Q: The target is a polymerase nucleotidyl transferase domain-containing protein from a Candidatus Bathyarchaeota archaeon.

Target sequence: MLRSDHRLGEGAAGEAWAEAVKAFLERLRERVHVESAVVHGSTSRGGGGYWSDVDLLVVSDDFTDIPLLERLRLLIELKTGKVEALGYTYEELKRMVEKGNPLALGALIDGLAVVESDRVKRLRMEAEKKYFRRGRAWFPRLPTI

Starting minibinder: MRKFFRKLEALGPDATQAAVEAYIDEVMEEVGDSGPEEMSLLRQIKRIDVTSGAKPTKLVLAKLRLVLKMYAANQ

The two are predicted to dock like this:
Amino acid sequence: MLRSDHRLGEGAAGEAWAEAVKAFLERLRERVHVESAVVHGSTSRGGGGYWSDVDLLVVSDDFTDIPLLERLRLLIELKTGKVEALGYTYEELKRMVEKGNPLALGALIDGLAVVESDRVKRLRMEAEKKYFRRGRAWFPRLPTI
Amino acid sequence: MRKFFRKLEALGPDATQAAVEAYIDEVMEEVGDSGPEEMSLLRQIKRIDVTSGAKPTKLVLAKLRLVLKMYAANQ
Repeated sequence: MLRSDHRLGEGAAGEAWAEAVKAFLERLRERVHVESAVVHGSTSRGGGGYWSDVDLLVVSDDFTDIPLLERLRLLIELKTGKVEALGYTYEELKRMVEKGNPLALGALIDGLAVVESDRVKRLRMEAEKKYFRRGRAWFPRLPTI
Repeated sequence: MRKFFRKLEALGPDATQAAVEAYIDEVMEEVGDSGPEEMSLLRQIKRIDVTSGAKPTKLVLAKLRLVLKMYAANQ
């Protein structure tokens, strides 16, 4: 549920992008199991307008046997409104978090989860303990003993 | 990276194969060693989608946009 992030002055536009995400995911579920889906980027921070892209990060282990180039083609084929998606397996996302990858951290920590599995929720909680954002950059926290 | 998004938008669906290849080469120079996954995708798009002529330009430009988003997010 994305109700807490309604765009100021953009009531119908905010609802329109949420409907586009739902429609995209319905089409995507015909192809892969959607374990998690997270809206990120400017839309997740309340900055997206009607004309702005909706950046979506999809987690599915069905991507394991789909090369990255083919994932791009698949997700472009399913384009719905302004939704633009990237797709990763859980293990790829986990490794990205371990390396401090800004795309993964931004999506998990600042994003709006539309669908979230228990293990992705735990990964998000781990990421929140290990990193913080200052400006546009992510920094590791001091270890907790 | 804003300039690369603007240049991509300027190409449009009527871009020639040569214009798209030149654009990919410029992006590859910017990405270099800092984006190995993005570099691998750029090489594949150039070789498989563009040089062969097998894919519609619109699809190629959409793929390039997603690669730019991957690279920009990781900077």

A: Every structure and binding outcome here is a computed prediction, and none is a measurement.

Q: Round 1 edits the binder with A62I+K63Q+K69R. A62 rests on target I76, K63 lies against target L69, R73 and I76, and K69 forms salt bridges with target D53, D55 and E84. Would this make a poorer binder?

A: Yes, a far poorer one is predicted. No reliable pose emerges, so the cause is uncertain. Isoleucine might crowd I76, or arginine might fit the acidic cluster less well than lysine.

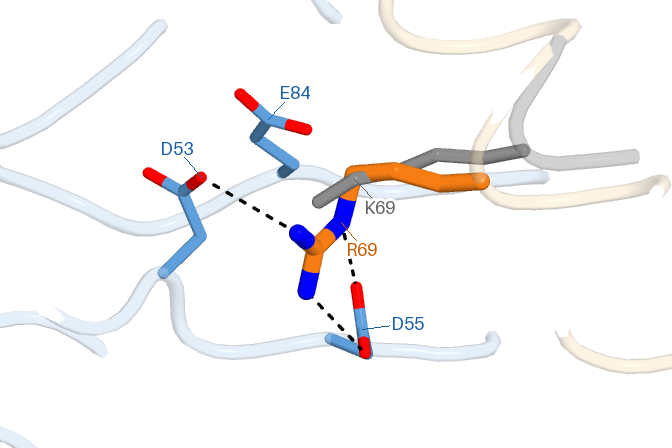
K69R near target D53, D55 and E84, with the old side chain gray, the new one orange and target residues blue. These views use one predicted model apiece and draw its polar contacts as dashes; the text goes by what most predictions agree on, which may be fewer bonds.

Q: Round 2 is L41V+I45L, in the binder's third helix. L41 touches target L68 and L69, and I45 touches L69. Will the target be bound less tightly?

A: Yes, much less tightly in the prediction, with no dependable placement. Both edits stay hydrophobic, which suggests that reach and branching matter against these leucines.

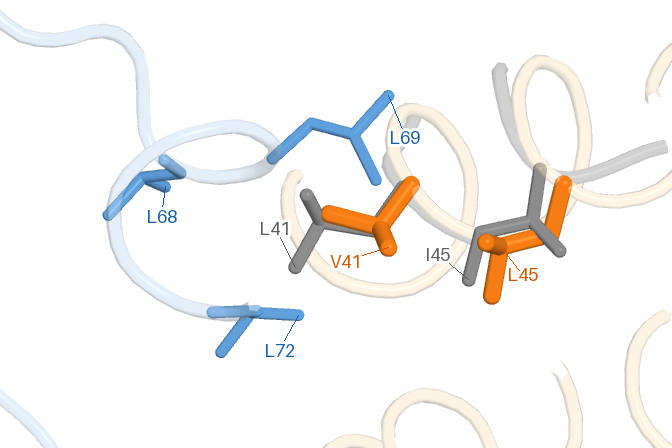
L41V+I45L laid onto the earlier pose, near target L68, L69 and L72.

Q: In round 3, binder L41 covers target L68 and L69, and binder Q44 leans on L69. Does L41Q+Q44M weaken binding?

A: Yes, the predicted loss is large, and the complex is unresolved. A polar amide at 41 may suit the leucine patch poorly, though either edit could be responsible.

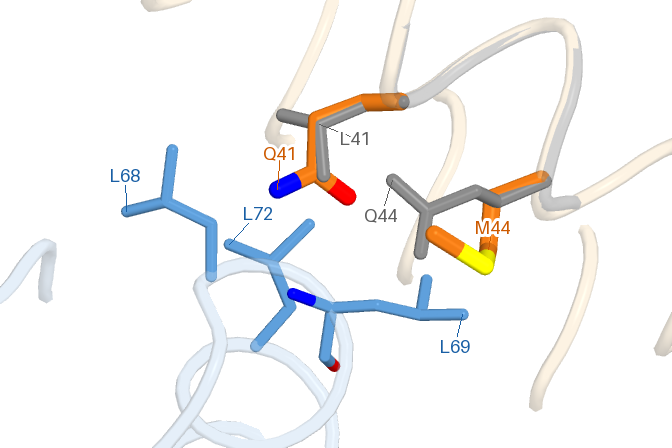
L41Q+Q44M laid onto the earlier pose, near target L68, L69 and L72.

Q: Consider I45S+L66A for round 4. Binder I45 meets target L69, while binder L66 nestles among target L72, I76 and L86. Does this raise, lower or preserve binding?

A: It lowers predicted binding sharply, leaving no trustworthy pose. Both replacements are small, and probably leave gaps where hydrophobic surfaces met.

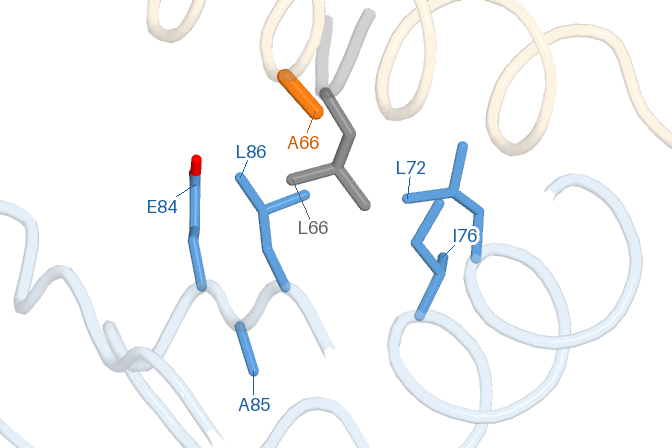
L66A near target L72, I76, E84, A85 and L86.

Q: Round 5 is A62G+K63M. Binder A62 contacts target I76, and K63 contacts target L69, R73 and I76. Would swapping the baseline for this variant improve our hit?

A: Yes, a predicted improvement, and it becomes the baseline. G62 only grazes I76, while M63 lies against L69, L72 and R73. Methionine keeps a long, flexible chain without placing a positive charge near R73, which plausibly helps, but glycine's share cannot be separated out.

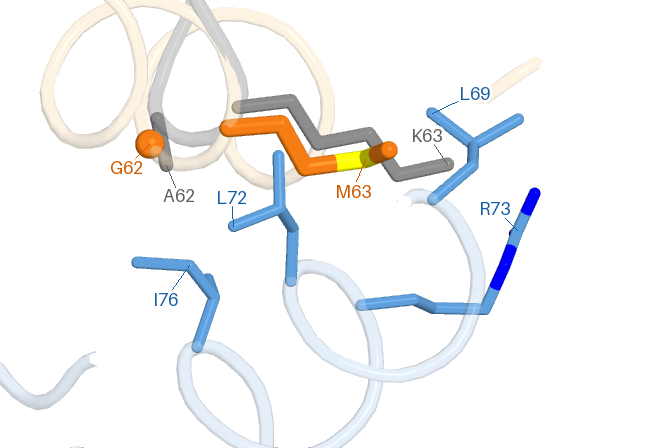
A62G+K63M near target L69, L72, R73 and I76.

Q: Suppose round 6 introduces G62E+M70A. Binder G62 skims target I76, and M70 rests on target L86. What would happen to binding?

A: It would be expected to weaken greatly. E62 touches I76 and pairs with target K79, and binder M63 reaches I76 too. However, E62 also sits near negatively charged target E84, and A70 hardly reaches L86. Repulsion and lost packing may outweigh the new salt bridge.

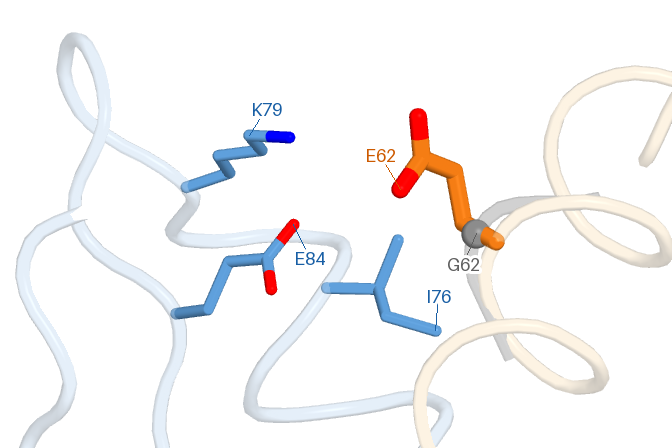
G62E near target I76, K79 and E84.

Q: Round 7 brings L41W+M70F. In the baseline, binder L41 touches target L68, L69 and L72, and M70 touches target L86. Would this be a poorer binder?

A: Yes, much poorer by prediction. F70 spreads across L86, Y88 and L103, and binder M63 gains I76, but W41 retains only L68. The rigid tryptophan ring may fit badly among the leucines, and any benefit from phenylalanine stays hidden.

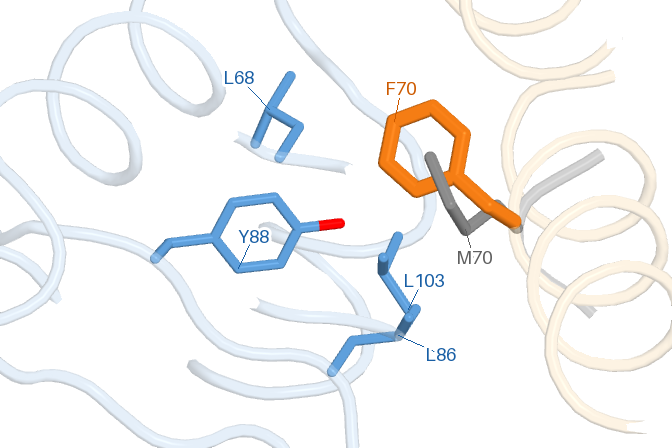
M70F near target L68, L86, Y88 and L103.

Q: Round 8 is L66R+K69R. Binder L66 sits against target L72 and I76, and K69 bridges target D53, D55 and E84. Will the target be bound less tightly?

A: Yes, less tightly in the model. R66 keeps those contacts, pairs with E84 and hydrogen-bonds to the backbone of target A85. R69 holds D53 and D55 but loses its bridge to E84, and binder M63 shifts from L72 to I76. The bridge to E84 merely changes hands, perhaps at the cost of putting charge in a hydrophobic site.

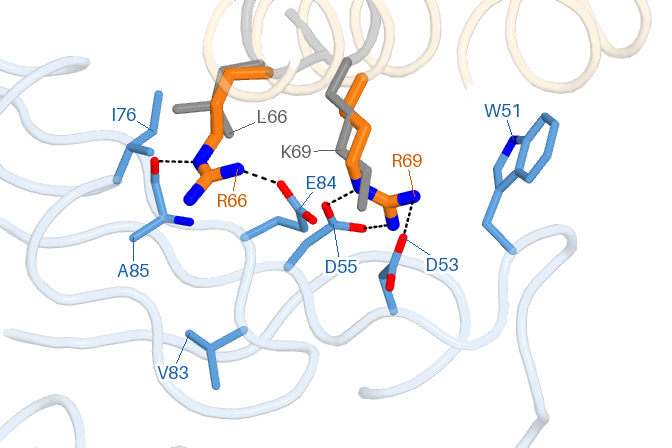
L66R+K69R near target D53, D55, I76, E84 and A85.

Q: In round 9, binder L66 contacts target L72 and I76, M70 contacts target L86, and A73 contacts target L103. Does L66E+M70W+A73L weaken binding?

A: Yes, severely in the prediction, and no convincing pose forms. Glutamate at 66 would bring negative charge to a hydrophobic spot near target E84, and the other, bulkier replacements could crowd the interface.

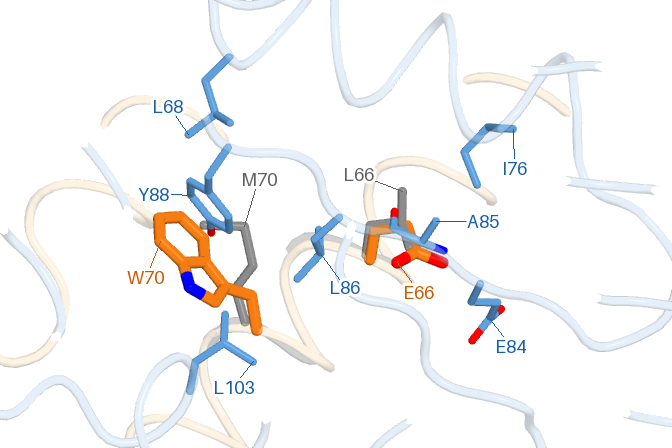
L66E+M70W laid onto the earlier pose, near target I76, E84, L86, Y88 and L103.

Q: Consider M63D+R65N+V67L for round 10. Binder M63 lies on target L69, L72 and R73, R65 bridges target D53 and E84, and V67 brushes L72. Is binding raised, lowered or preserved?

A: Greatly lowered, according to the prediction, with the binder's position uncertain. Aspartate is a poor partner for leucines and asparagine cannot form salt bridges, so both packing and charge pairing probably suffer.

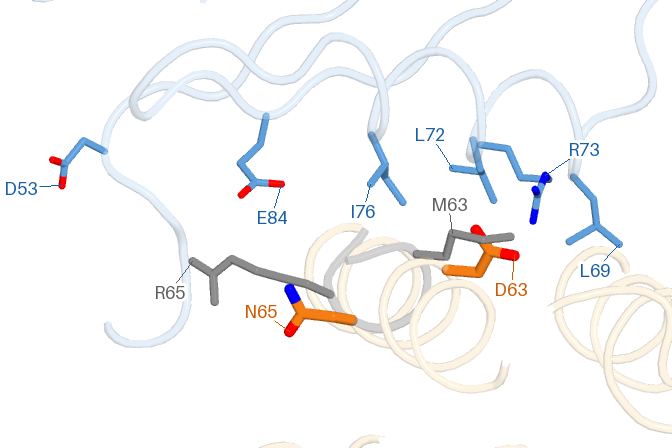
M63D+R65N near target D53, L69, L72, R73 and E84.

Q: Round 11 is L59K+M70I. Binder L59 rests on target R73 and I76, and M70 on target L86. Would this variant improve on the baseline?

A: No, it is predicted to be a lateral change, so the baseline stays. K59 keeps I76 but not R73, and I70 still covers L86. Binder K69 stops packing against E84 while keeping the salt bridge. Lysine's hydrocarbon stem and isoleucine seem to be adequate hydrophobic substitutes here.

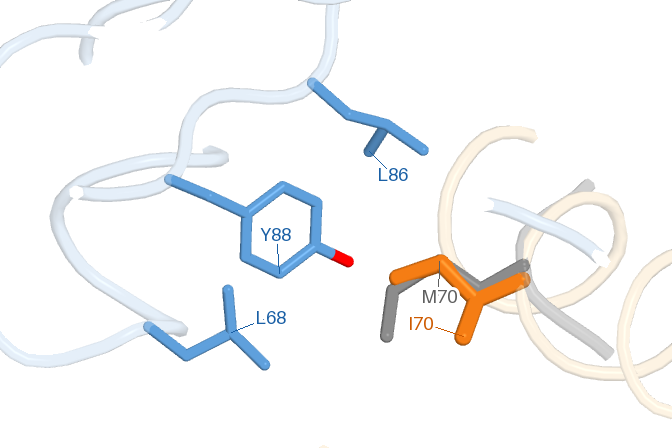
M70I near target L68, L86 and Y88.

Q: Suppose round 12 introduces E9D+A54P+K58R. Binder E9 is in the first helix, A54 and K58 are in the fourth, and none steadily touches the target. What would happen to binding?

A: It would likely improve, the prediction says, and this becomes the baseline. The new residues make no steady contact either, so contacts do not explain the gain. Proline near the start of the fourth helix might steady it, but that is speculation.

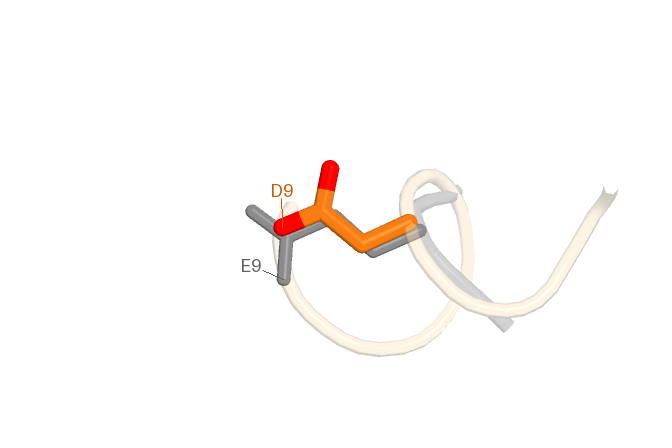
E9D, with no target residue close enough to be drawn.

Q: Round 13 is A18E+G62A+M63I. Binder A18 has no steady target contact, G62 grazes target I76, and M63 meets target L69, L72 and R73. Would this make a poorer binder?

A: Yes, a poorer one is predicted. E18 stays out of contact, A62 touches I76, and I63 trades R73 for I76. Binder N74 gains a hydrogen bond to target N101, but binder I45 loses L69 and binder L66 loses L86. Added bulk and branching near I76 may nudge the helices out of place.

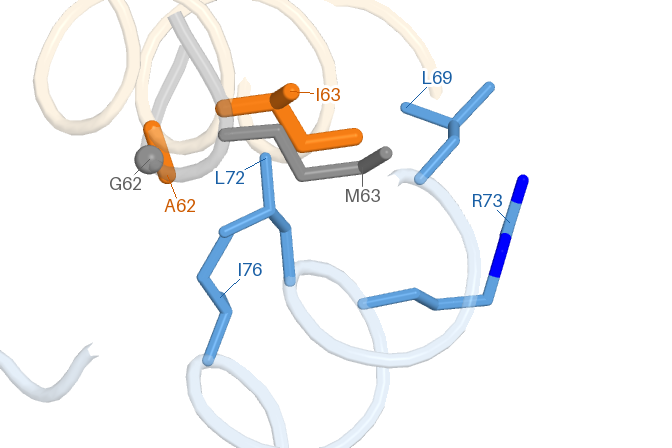
G62A+M63I near target L69, L72, R73 and I76.

Q: Round 14 is Q44L+R65M+V67I. Binder Q44 touches target L69, R65 pairs with target D53 and E84, and V67 skims target L72. Will the target be bound less tightly?

A: Yes, far less tightly in the model. L44 keeps L69 and I67 settles against L72, but M65 scarcely meets E84. Binder K69 also loses its bridge to E84, and binder I45 leaves L69. Extra hydrophobic contact apparently cannot replace the charge pairing.

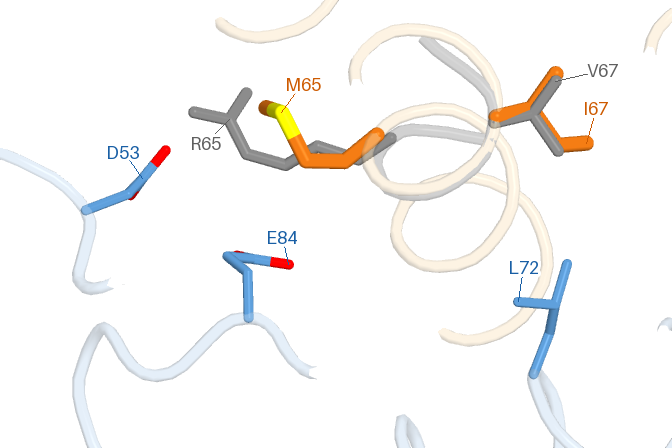
R65M+V67I near target D53, L72 and E84.

Q: In round 15, binder M63 contacts target L69, L72 and R73, L66 now contacts target L72, I76, E84 and L86, and A73 contacts target L103. Does M63V+L66W+A73Q weaken binding?

A: Yes, the computed drop is large. V63 keeps only L72, W66 keeps L72 and L86, and Q73 stays on L103. Binder I45 and M70 lose their hold on L69 and L86, respectively. Valine may be too short, and tryptophan may prop the surfaces apart.

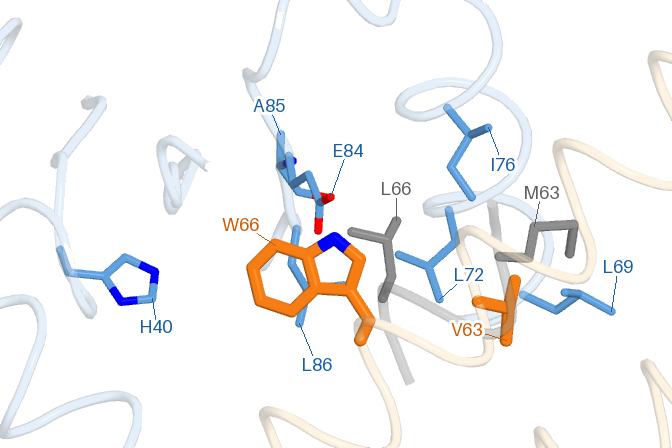
M63V+L66W near target L69, L72, I76, E84 and L86.

Q: Consider L59K+K69L+Q75Y for round 16. Binder L59 touches target R73 and I76, K69 bridges target D53, D55 and E84, and Q75 brushes target R136. Does this raise, lower or preserve binding?

A: It lowers predicted binding steeply, and no credible pose remains. L59K was tolerated in round 11, so suspicion falls on K69L, which removes the acidic cluster's partner, although Q75Y is not cleared.

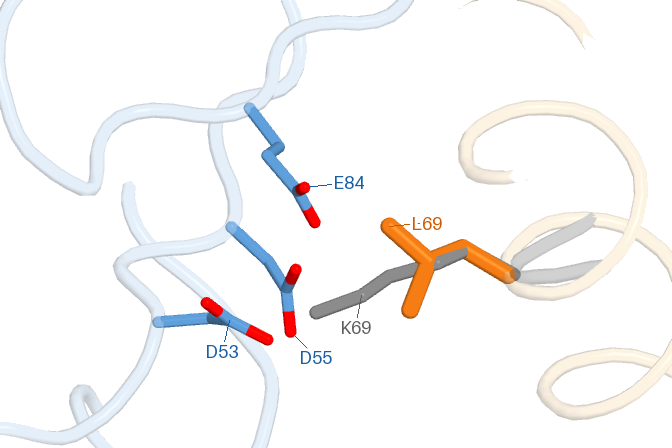
K69L laid onto the earlier pose, near target D53, D55 and E84.

Q: Round 17 is L41Y+R65Q+L66Q. Binder L41 covers target L68, L69 and L72, R65 bridges target D53 and E84, and L66 meets target L72, I76, E84 and L86. Would this variant improve our hit?

A: No, it is a major predicted setback. Y41 keeps only L68, as tryptophan did, and Q65 offers just a hydrogen bond to D53. Q66 retains L72 and L86 and hydrogen-bonds to the backbone of target A85, while binder M63 picks up I76. The hydrogen bonds seem poor compensation for lost salt bridges and packing.

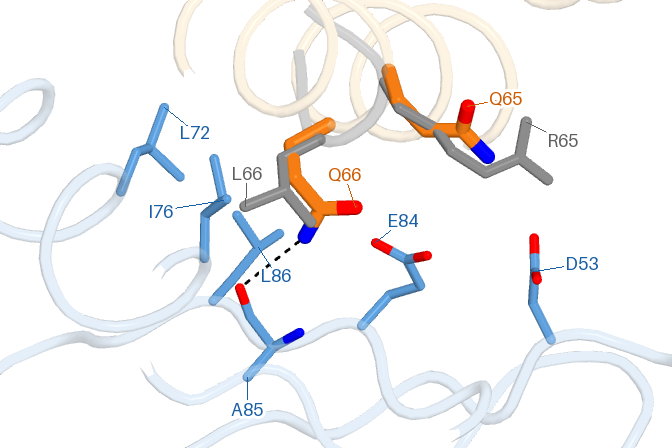
R65Q+L66Q near target D53, L72, I76, E84, A85 and L86.

Q: Suppose round 18 introduces L66T+M70D. Binder L66 sits among target L72, I76, E84 and L86, and M70 rests on L86. What would happen to binding?

A: It would be expected to weaken greatly. The binder takes a different pose, with T66 on target L69 and D70 paired with target R73. Losing these hydrophobic side chains probably removes what held the helix over L86.

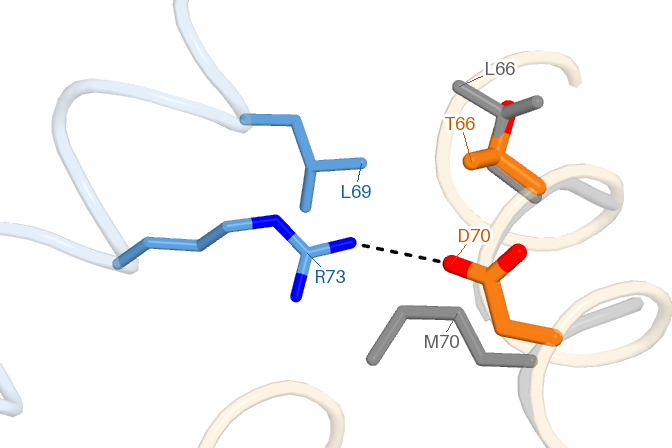
L66T+M70D near target L69 and R73, with the old binder laid onto the new pose.

Q: Which design comes out best overall?

A: The round 12 design, carrying E9D+A54P+K58R+A62G+K63M. Its interface is confidently modelled, and its predicted binding is far better than the starting design's.

Final sequence: MRKFFRKLDALGPDATQAAVEAYIDEVMEEVGDSGPEEMSLLRQIKRIDVTSGPKPTRLVLGMLRLVLKMYAANQ

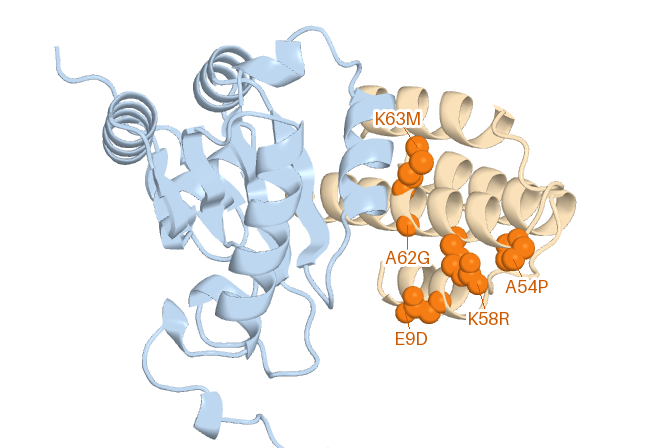
The final complex, with the target pale blue, the binder pale orange and side chains that differ from the start as orange spheres.

Q: What does this target want from a binder?

A: The predictions favor flexible or leucine-like hydrophobic side chains over the target's L68, L69, L72, I76 and L86. Binder L41, I45, M63, L66 and M70 supply them, with Q44, L59 and A73 at the edges and glycine at 62. Isoleucine at 70 and lysine at 59 look tolerable together. The acidic patch of target D53, D55 and E84 favors positive partners, binder R65 and K69.

Because edits came in groups, individual blame remains an inference. Still, the predictions favor avoiding large rings at binder positions 41 and 66, small or polar residues at 66, short side chains at 63 and 70, added bulk or negative charge at 62, and neutral residues at 65 and 69.